Target, a HIRAN domain-containing protein from Hyphomicrobiales: MRPGRGWVVPVVGESRYQDVLQMLYRKNGGSGHDIKVSAALVPENDNAADPNAVRVEIESRGVGYLPREMALEYRAALGESSGQCSAKIVGGFELDGGSSAHFGVKLNLAWPPRMK

Starting antibody Fv, heavy and light variable domains: VH: EVQLVESGAEVKKPGASVKVSCKASGYTSSGEAIHWVRQAPGQRLEWMGWIWLGGDKAKYSQKFQDRVTITRDTSASTAYMELSSLRSEDTAIYYCARLLGDEGDRSYGPPHDALAYWGQGTLVTVSS VL: QSALTQPASVSGSPGQSITISCTGTSSIDFSGGFVSWFQQHPGKAPKLMLYDVNKRPSGVSSRFSGSKSGNTASLTISGLQAEDEADYYCSSTDKNKGNVFGGGTKLTVL

Predicted complex (target, then binder):
């Protein structure tokens, strides 16, 4: 997919995928800094809560979704097509007492989205 | 308050079909799915499928996909489940159910299995 | 067999805490999935007790709590009461199979 001007496209629902994000972060060499990974955008027509949903995957694992309005824009531009883009796993640094900050995901993607 | 009201109990012979209705009343959104779940006497809950009331999107359990048809009417307030080629093992209570709605969570996320609203159940008895 | 495995029964005395487990099979992976728990009294429709592993719907007692570790989810009921005697089902969503229920656990309060 066409890259944007930075890792500014948001991902939502990451709070439900913190175990997956922690695993991906550590597997890809994360240690107190953001890491760059590849992400897939996958239309999820069988989502009973929102059949217009667009799932975000890293290494074939769900890590969140496009925001609802951006999912509609994605589908208006690209229909049922999946795509890949550069992403960052952000956060996840260790706090005092051994806890971690929540992980987030940002996408590097031109908006409106389009294929190269 | 959301209510799901199902059609009355049915007695059927093997080989027949049954069509159960589920009317949503009170507060509902056209953007929500109605699920169908059955339970044979003394057995576990079995998910059958769902239909999106706002459109034509639906999903079926592989176990039932050859015999079940889930539809909606034009009002988008009522869903129907039709099960064909009935057998005695299809004797069960058939429930419709709906997911928990948005409770102020600003984050739209993954598929939910949080079936918060249930119909009263429809007993379908299949006997020769 | 169910894709979600629960013990057939558990029991406890009033005031005790009990835990009901729900383990996914190879086709159900809780690391990227979520779990709901339902309570069902005889002759009644199921009632949602927990969703998203540990979230309580409005009106559900804080005595009900949930957790997940690896591919096993747990429902814990503290301060056990006679009214808690019921069947309990876990449920999850598989992107290929749709919604899946566990086999159910009968809780007896002695």
């Amino acid at each position: 997919m066409r890259p944007g001007r930075g890792w500014v496209v948001p991902v939502v629902g990451e709070s439900r995928y913190q175990d997956v994000l922690q695993m991906l972060y550590r597997k890809n060499g994360g240690s107190g800094h953001d890491i760059k990974v590849s992400a897939a955008l996958v239309p999820e027509n069988d989502n009973a809560a929102d059949p217009n949903a667009v799932r975000v995957e890293i290494e074939s694992r769900g890590v969140g979704y496009l925001p609802r309005e951006m999912a509609l824009e994605y589908r208006a531009a690209l229909g049922e097509s999946s795509g890949q883009c550069s992403a960052k796993i952000v956060g996840g640094f260790e706090l005092d007492g051994g806890s971690s900050a929540h992980f987030g995901v940002k996408l590097n993607l031109a908006w409106p989205p389009r294929m190269k | 308050e959301v209510q799901l009201v199902e059609s009355g109990a049915e007695v059927k012979k093997p080989g027949a079909s049954v069509k159960v209705s589920c009317k949503a009343s009170g507060y509902t959104s056209s953007g929500e799915a109605i699920h169908w779940v059955r339970q044979a006497p003394g057995q576990r809950l079995e998910w059958m499928g769902w239909i999106w009331l706002g459109g034509d999107k639906a999903k079926y359990s592989q176990k039932f996909q050859d015999r079940v048809t889930i539809t909606r009417d034009t009002s988008a307030s009522t869903a129907y489940m039709e099960l064909s080629s009935l057998r005695s093992e299809d004797t069960a209570i058939y429930y419709c159910a709906r997911l928990l709605g948005d409770e102020g969570d600003r984050s739209y996320g993954p598929p939910h299995d949080a079936l918060a609203y249930w119909g009263q159940g429809t007993l379908v008895t299949v006997s020769s | 067999q169910s894709a979600l495995t629960q013990p057939a029964s558990v029991s406890g005395s009033p005031g005790q805490s009990i835990t009901i487990s729900c383990t996914g099979t190879s086709s159900i992976d809780f690391s990227g999935g979520f779990v709901s728990w339902f309570q069902q009294h005889p002759g009644k429709a199921p009632k949602l007790m927990l969703y998203d592993v540990n979230k309580r719907p409005s009106g559900v007692s804080s005595r009900f709590s949930g957790s997940k570790s690896g591919n096993t989810a747990s429902l814990t009921i503290s301060g056990l009461q006679a009214e808690d005697e019921a069947d309990y089902y876990c449920s999850s969503t598989d992107k290929n199979k749709g919604n899946v229920f566990g086999g159910g656990t009968k809780l007896t309060v002695l």

The site on the target includes a loop from Asn45 to Ala53, with Ala48, Ala49 and Pro51 offering small nonpolar surfaces. It also takes in Gly13, the strand residue Tyr65, and the helical residues Arg16, Tyr17, Asp19 and Arg68. All structures and binding outcomes here come from a prediction model, with nothing measured in an assay. Numbering is sequential along each chain, without antibody conventions.

Take heavy Ser107Pro + Tyr108Phe, both in CDR-H3. The model cannot place the starting design reliably, so neither old residue has known contacts. Under this variant, interaction with the target is predicted to be about unchanged. Heavy Pro107 rests against target Pro67 and Arg68, while heavy Phe108 finds no consistent partner. The starting design stays.

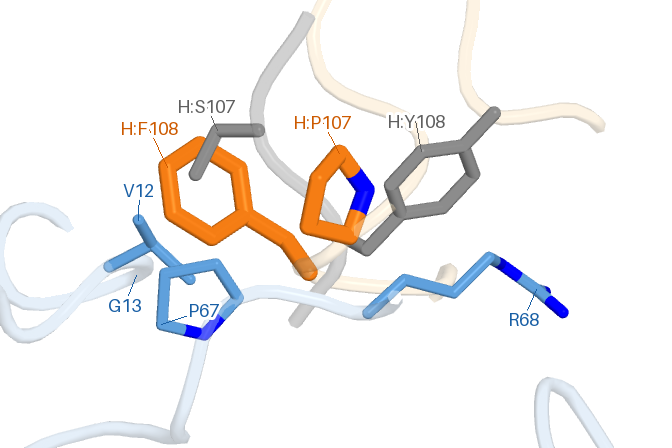
Heavy Ser107Pro + Tyr108Phe near target Pro67 and Arg68, with old side chains gray, new ones orange and target residues blue. Each close-up shows one of several predicted models, with close polar atoms joined by dashes; the text goes by what most predictions agree on, which may be fewer bonds.

Heavy Arg106Asp + Pro111Phe also changes CDR-H3 positions with no established contacts. Applied to this binder, the pair is predicted to be beneficial for binding. Heavy Phe111 nestles against target Gly13, Arg16, Tyr17 and Tyr65, whereas heavy Asp106 makes no lasting contact. A ring plausibly suits this patch of tyrosines, exposed glycine backbone and arginine methylenes, though the two replacements are not tested apart. Both are carried forward as the best design so far.

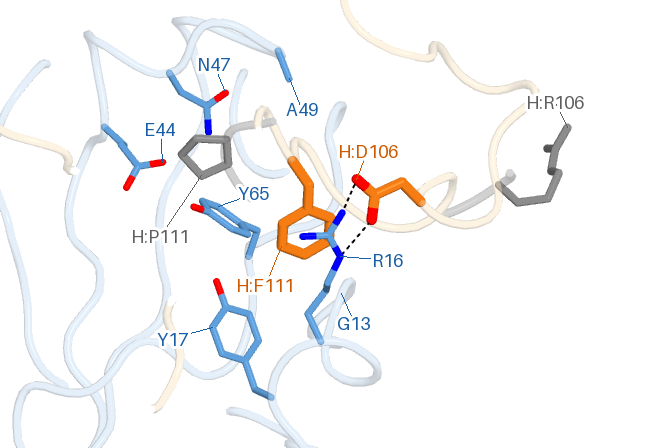
Heavy Arg106Asp + Pro111Phe with target Gly13, Arg16, Tyr17 and Tyr65.

In heavy Asp102Tyr + light Phe34Gly, the old aspartate grazes target Arg68 and the old phenylalanine lies against target Arg16 and Tyr17. The result is a looser predicted binder than the best design so far. Heavy Tyr102 leans on Arg68, light Gly34 only brushes Arg16, and heavy Pro110 gains contact with target Asn47. Losing a negative charge near Arg68 may be the cost, but the missing light-chain ring confounds that reading. Neither is kept.

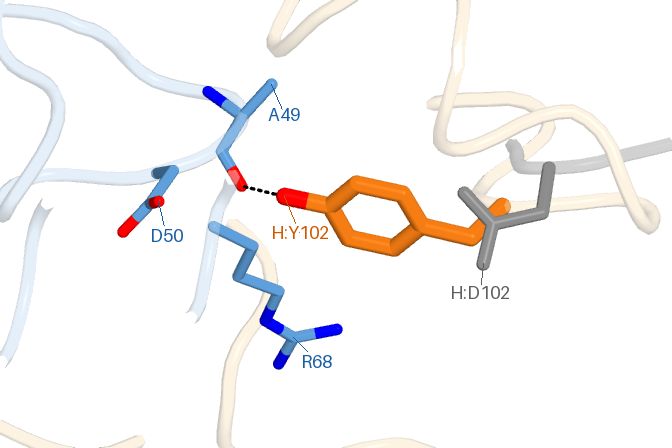
Heavy Asp102Tyr with target Ala49, Asp50 and Arg68.

Next is heavy Lys57Arg + light Gly98Asn. The lysine, in CDR-H2, touches target Pro51 and hydrogen-bonds to its backbone, close to the like-charged target Arg75. The glycine has no regular partner. Predicted interaction is essentially unaffected, and the variant is not adopted. Heavy Arg57 keeps those contacts, touches target Asn45 and forms a salt bridge with target Glu80, while light Asn98 stays uninvolved. Light Lys97 reaches target Glu44 and Asp46, but heavy Trp52, Lys59 and His112 lose contacts with the target loop, so gains and losses may cancel.

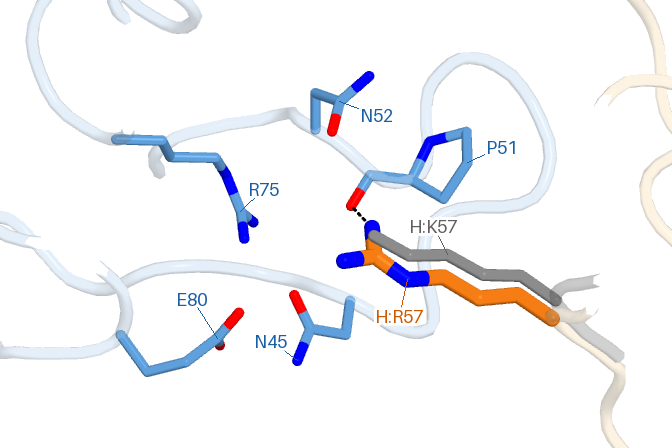
Heavy Lys57Arg with target Asn45, Pro51, Arg75 and Glu80.

Heavy Phe111Trp + light Tyr51Ile replaces the ring on the target's Gly13, Arg16, Tyr17 and Tyr65 patch, along with a framework tyrosine that skims Arg16. This is predicted to be severely detrimental to binding and is dropped. No dependable binding orientation remains. Tryptophan may be too large for the patch, although the framework change could also disturb nearby loops.

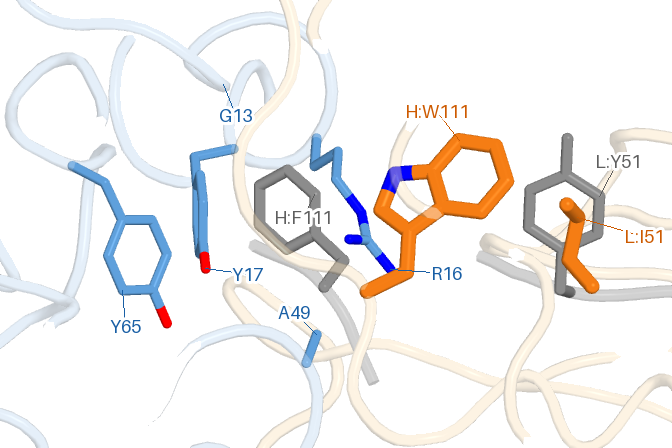
Heavy Phe111Trp + light Tyr51Ile with target Gly13, Arg16, Tyr17 and Tyr65.

Heavy Phe111Asp + His112Ile changes the same ring and its neighbor, which contacts target Asn47. The resulting binder is expected to be far looser than the best design so far and is discarded. The model cannot settle on a complex. Aspartate might seem a match for target Arg16, but it probably cannot replace a ring's broad nonpolar contact, and losing the histidine may add to the damage.

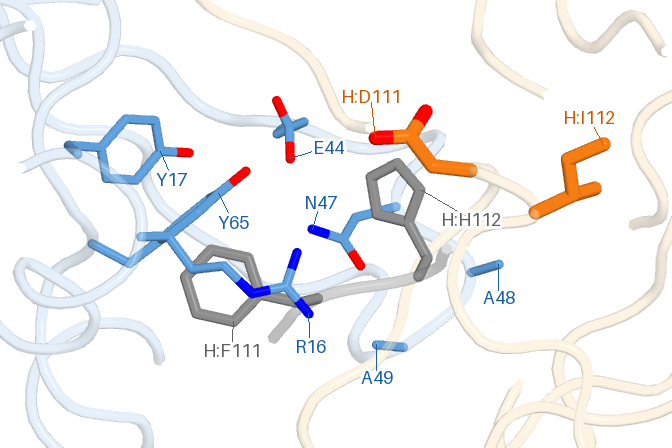
Heavy Phe111Asp + His112Ile, overlaid on the earlier design's pose, with target Arg16, Tyr17, Asn47 and Tyr65.

With heavy Asp113Asn + light Phe34Gly, the old aspartate forms a salt bridge with target Arg16, and the old ring covers Arg16 and Tyr17. Modelled interaction is strongly disfavored, so the pair is set aside. The binder no longer has a reliable placement. Asparagine keeps the aspartate's shape without its charge, and weakening two contacts with the same arginine may be too much.

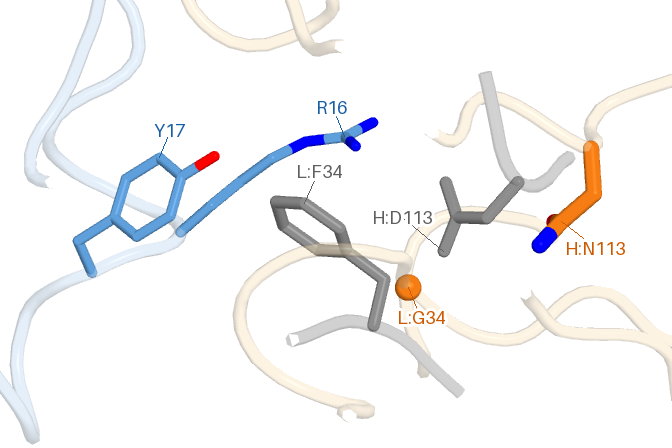
Heavy Asp113Asn + light Phe34Gly with target Arg16 and Tyr17.

Heavy Tyr108Gly + Gly109Ile alters two residues that lightly touch target Val12 and Gly13. The pair is predicted to be detrimental and is not retained. The backbone of heavy Gly108 hydrogen-bonds to target Arg68, and heavy Ile109 sits against Gly13. However, heavy Phe111 loses Gly13 and heavy Asp113 loses its salt bridge to Arg16. Moving the bulk and the flexible glycine probably reshapes CDR-H3 at the expense of more useful contacts.

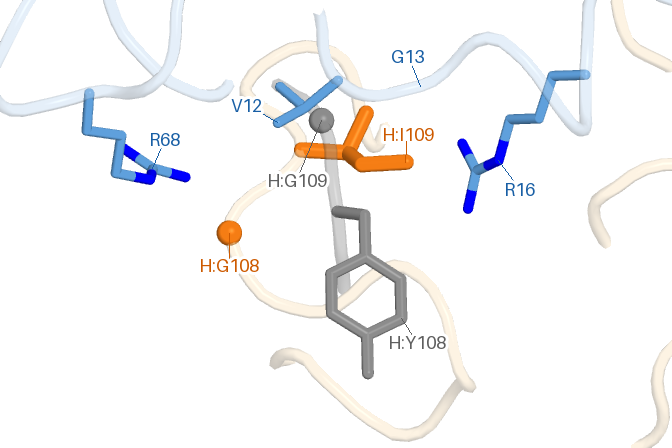
Heavy Tyr108Gly + Gly109Ile with target Val12, Gly13, Arg16 and Arg68.

Heavy Asp102Asn + Asp113Lys replaces the acid that grazes target Arg68 and the one paired with target Arg16. The predicted binder is looser, and the best design so far stands. Heavy Asn102 still only grazes Arg68, while heavy Lys113 puts a positive charge beside Arg16. The backbone of heavy residues 107 to 109 gains hydrogen bonds to Arg68, but heavy Phe111 and light Phe34 leave target Tyr17, and light Asp52 loses packing with Arg16. Repulsion plausibly shifts the binder. Even so, a pose survives here and not in the variant with heavy Asn113, so charge at this position cannot explain everything.

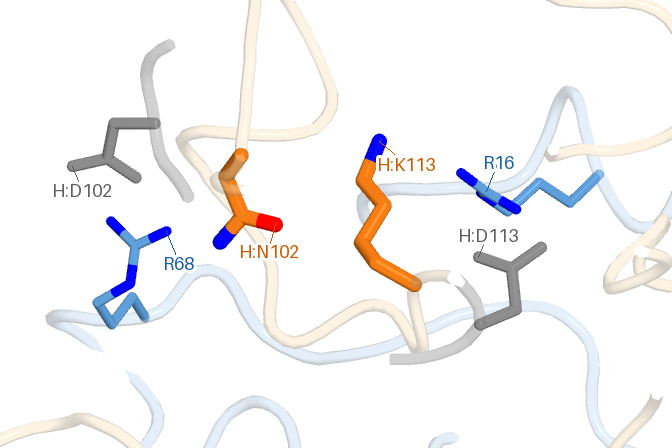
Heavy Asp102Asn + Asp113Lys with target Arg16 and Arg68, the old binder overlaid on the new pose.

Consider heavy Phe111Tyr + light Asp52Tyr. The phenylalanine occupies the patch by target Tyr17 and Tyr65, and the CDR-L2 aspartate lies against target Arg16 in a salt bridge. Interaction is computed to be heavily disfavored, and both are rejected. No credible complex emerges. The added hydroxyl on the heavy chain may fit poorly, but the loss of the light-chain acid could be enough by itself.

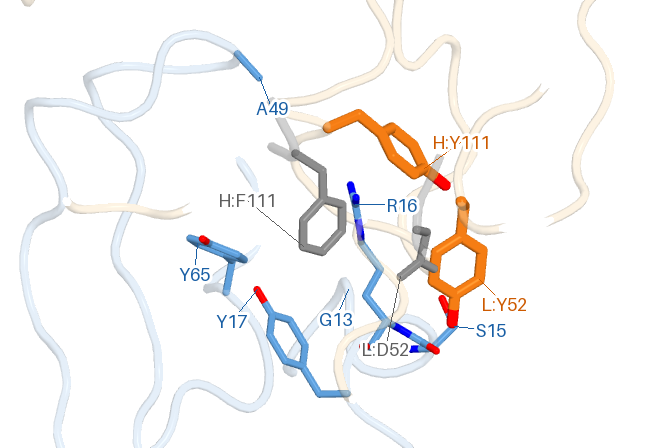
Heavy Phe111Tyr + light Asp52Tyr with target Gly13, Arg16, Tyr17 and Tyr65.

In heavy Ala33Val + light Lys95His, the alanine sits against target Ala48 and the lysine is near the like-charged target Arg55. These replacements are predicted to hurt binding and are left behind. Light His95 has no consistent contact, and heavy Val33 only skims target Ala48, Ala49 and Pro51. Heavy Trp50 trades target Asn47 for Pro51, heavy Trp52 trades the two alanines for target Asn52, and heavy His35 gains a hydrogen bond to the Ala48 backbone. The branched valine seems to nudge the target loop out of its seat between the tryptophans.

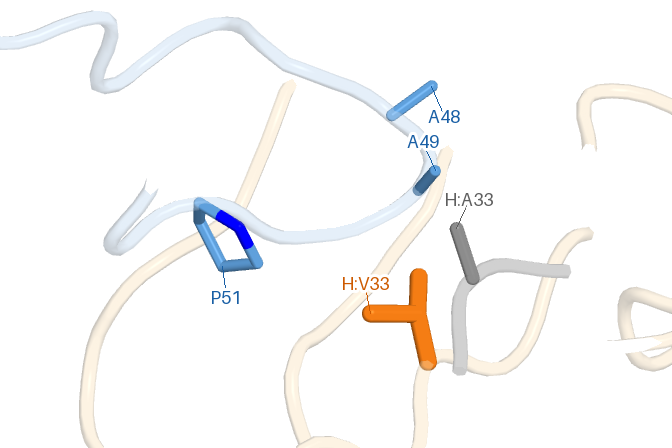
Heavy Ala33Val with target Ala48, Ala49 and Pro51.

Light Asp52Tyr + Lys95Ser changes a salt-bridge partner of target Arg16 and the lysine near target Arg55. This gives a much looser predicted binder, which is not kept. The model again finds no trustworthy orientation. Both variants carrying light Tyr52 end this way, suggesting that a small acid suits this position, though neither tests it alone.

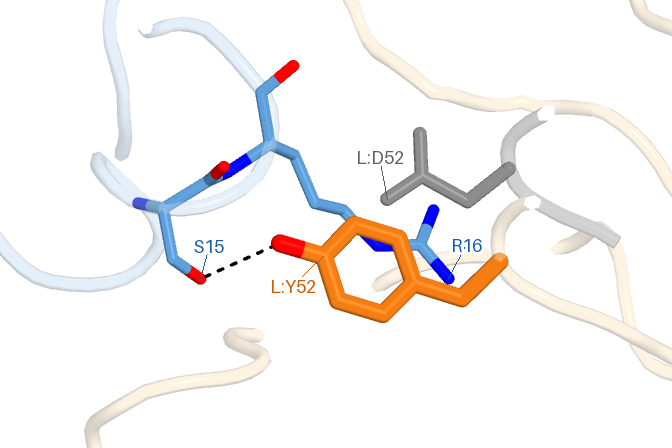
Light Asp52Tyr with target Ser15 and Arg16.

Heavy Trp50Leu + Asp113Asn replaces a ring spanning target Asp46, Asn47 and Ala48, plus the heavy-chain acid paired with target Arg16. Predicted interaction is sharply disfavored, and the variant is dropped. Its placement is too uncertain to read contacts from. Leucine offers much less surface than tryptophan, so the binder probably weakens its hold on the loop and the arginine at once.

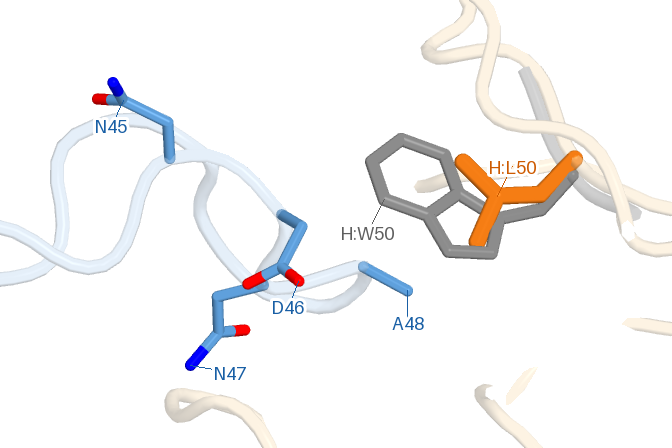
Heavy Trp50Leu, overlaid on the earlier design's pose, with target Asn45, Asp46, Asn47 and Ala48.

In heavy Leu99Ile + Phe111Val, the leucine touches target Ala48 and Ala49, and the phenylalanine touches target Gly13, Arg16, Tyr17 and Tyr65. The pair is predicted to be detrimental and goes no further. Heavy Ile99 keeps only Ala49, and heavy Val111 only Arg16. The heavy Pro110 backbone switches its hydrogen bond from target Asn47 to Arg16, Pro110 leaves target Ala53, and heavy Lys59 loses packing with target Asp46. Valine is likely too short to reach the tyrosines.

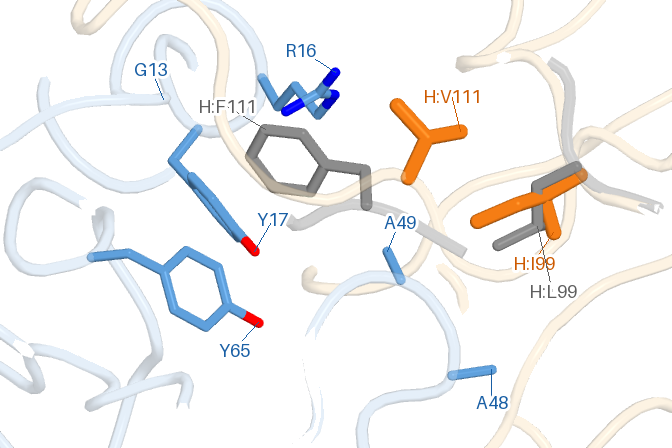
Heavy Leu99Ile + Phe111Val with target Arg16, Tyr17, Ala48, Ala49 and Tyr65.

Light Ser31Asn + Phe34Gly changes two CDR-L1 residues. The serine hydrogen-bonds to target Arg61, and the ring lies against target Arg16 and Tyr17. The resulting binder is predicted to be far tighter than the best design so far, and both replacements are kept. Light Asn31 hydrogen-bonds to the Arg16 backbone and to target Asp19, and rests against Tyr17, while light Gly34 just brushes Arg16. Heavy Lys57 gains a hydrogen bond to target Asn45. Lost are heavy Leu99's contact with target Ala48, heavy His112's with target Asn47, and a salt bridge from light Lys68 to Asp19. Removing the ring may let the asparagine reach the helix. Light Phe34Gly also appears in two poorer variants, so any benefit from it seems to depend on its partner.

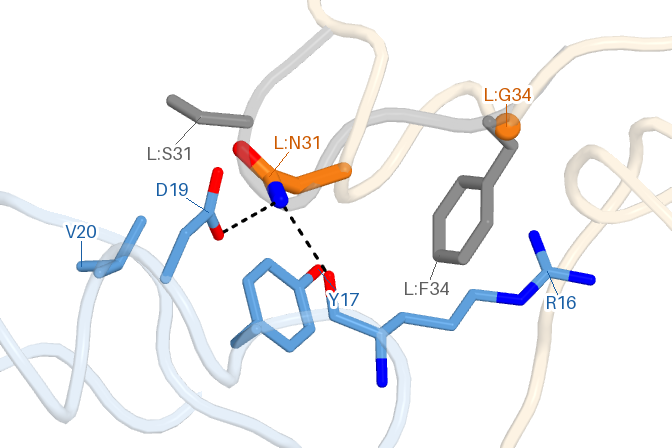
Light Ser31Asn + Phe34Gly with target Arg16, Tyr17, Asp19 and Val20, the old binder overlaid on the new pose.

The best design overall carries heavy Arg106Asp + Pro111Phe and light Ser31Asn + Phe34Gly. Its predicted binding is far better than the starting design's, with moderate confidence in the interface.

Final sequence: VH: EVQLVESGAEVKKPGASVKVSCKASGYTSSGEAIHWVRQAPGQRLEWMGWIWLGGDKAKYSQKFQDRVTITRDTSASTAYMELSSLRSEDTAIYYCARLLGDEGDDSYGPFHDALAYWGQGTLVTVSS VL: QSALTQPASVSGSPGQSITISCTGTSSIDFNGGGVSWFQQHPGKAPKLMLYDVNKRPSGVSSRFSGSKSGNTASLTISGLQAEDEADYYCSSTDKNKGNVFGGGTKLTVL

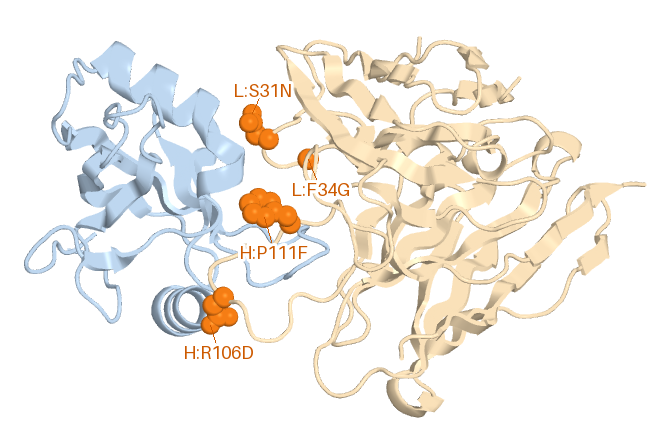
The whole final complex, with the target pale blue, the binder pale orange and side chains that differ from the start as orange spheres.

For this target, the predictions favor phenylalanine at heavy 111, against target Gly13, Arg16, Tyr17 and Tyr65. They favor acids at heavy 113 and light 52 around target Arg16, and at heavy 102, which in the final design forms a salt bridge with target Arg68. On CDR-L1 they favor an amide at light 31 for the target's Arg16 backbone and Asp19, together with glycine at light 34. The target loop from Asn45 to Ala53 is held by the broad rings of heavy Trp50 and Trp52, a small heavy Ala33, and heavy Leu99, Pro110 and His112, with heavy Lys57 and Lys59 supplying polar contacts.

The predictions argue against larger, smaller or more polar residues at heavy 111, removing the acids around target Arg16, adding bulk at heavy 33 or 109, and shrinking heavy Trp50. Since every replacement comes paired with another, the preference at each single position remains an inference.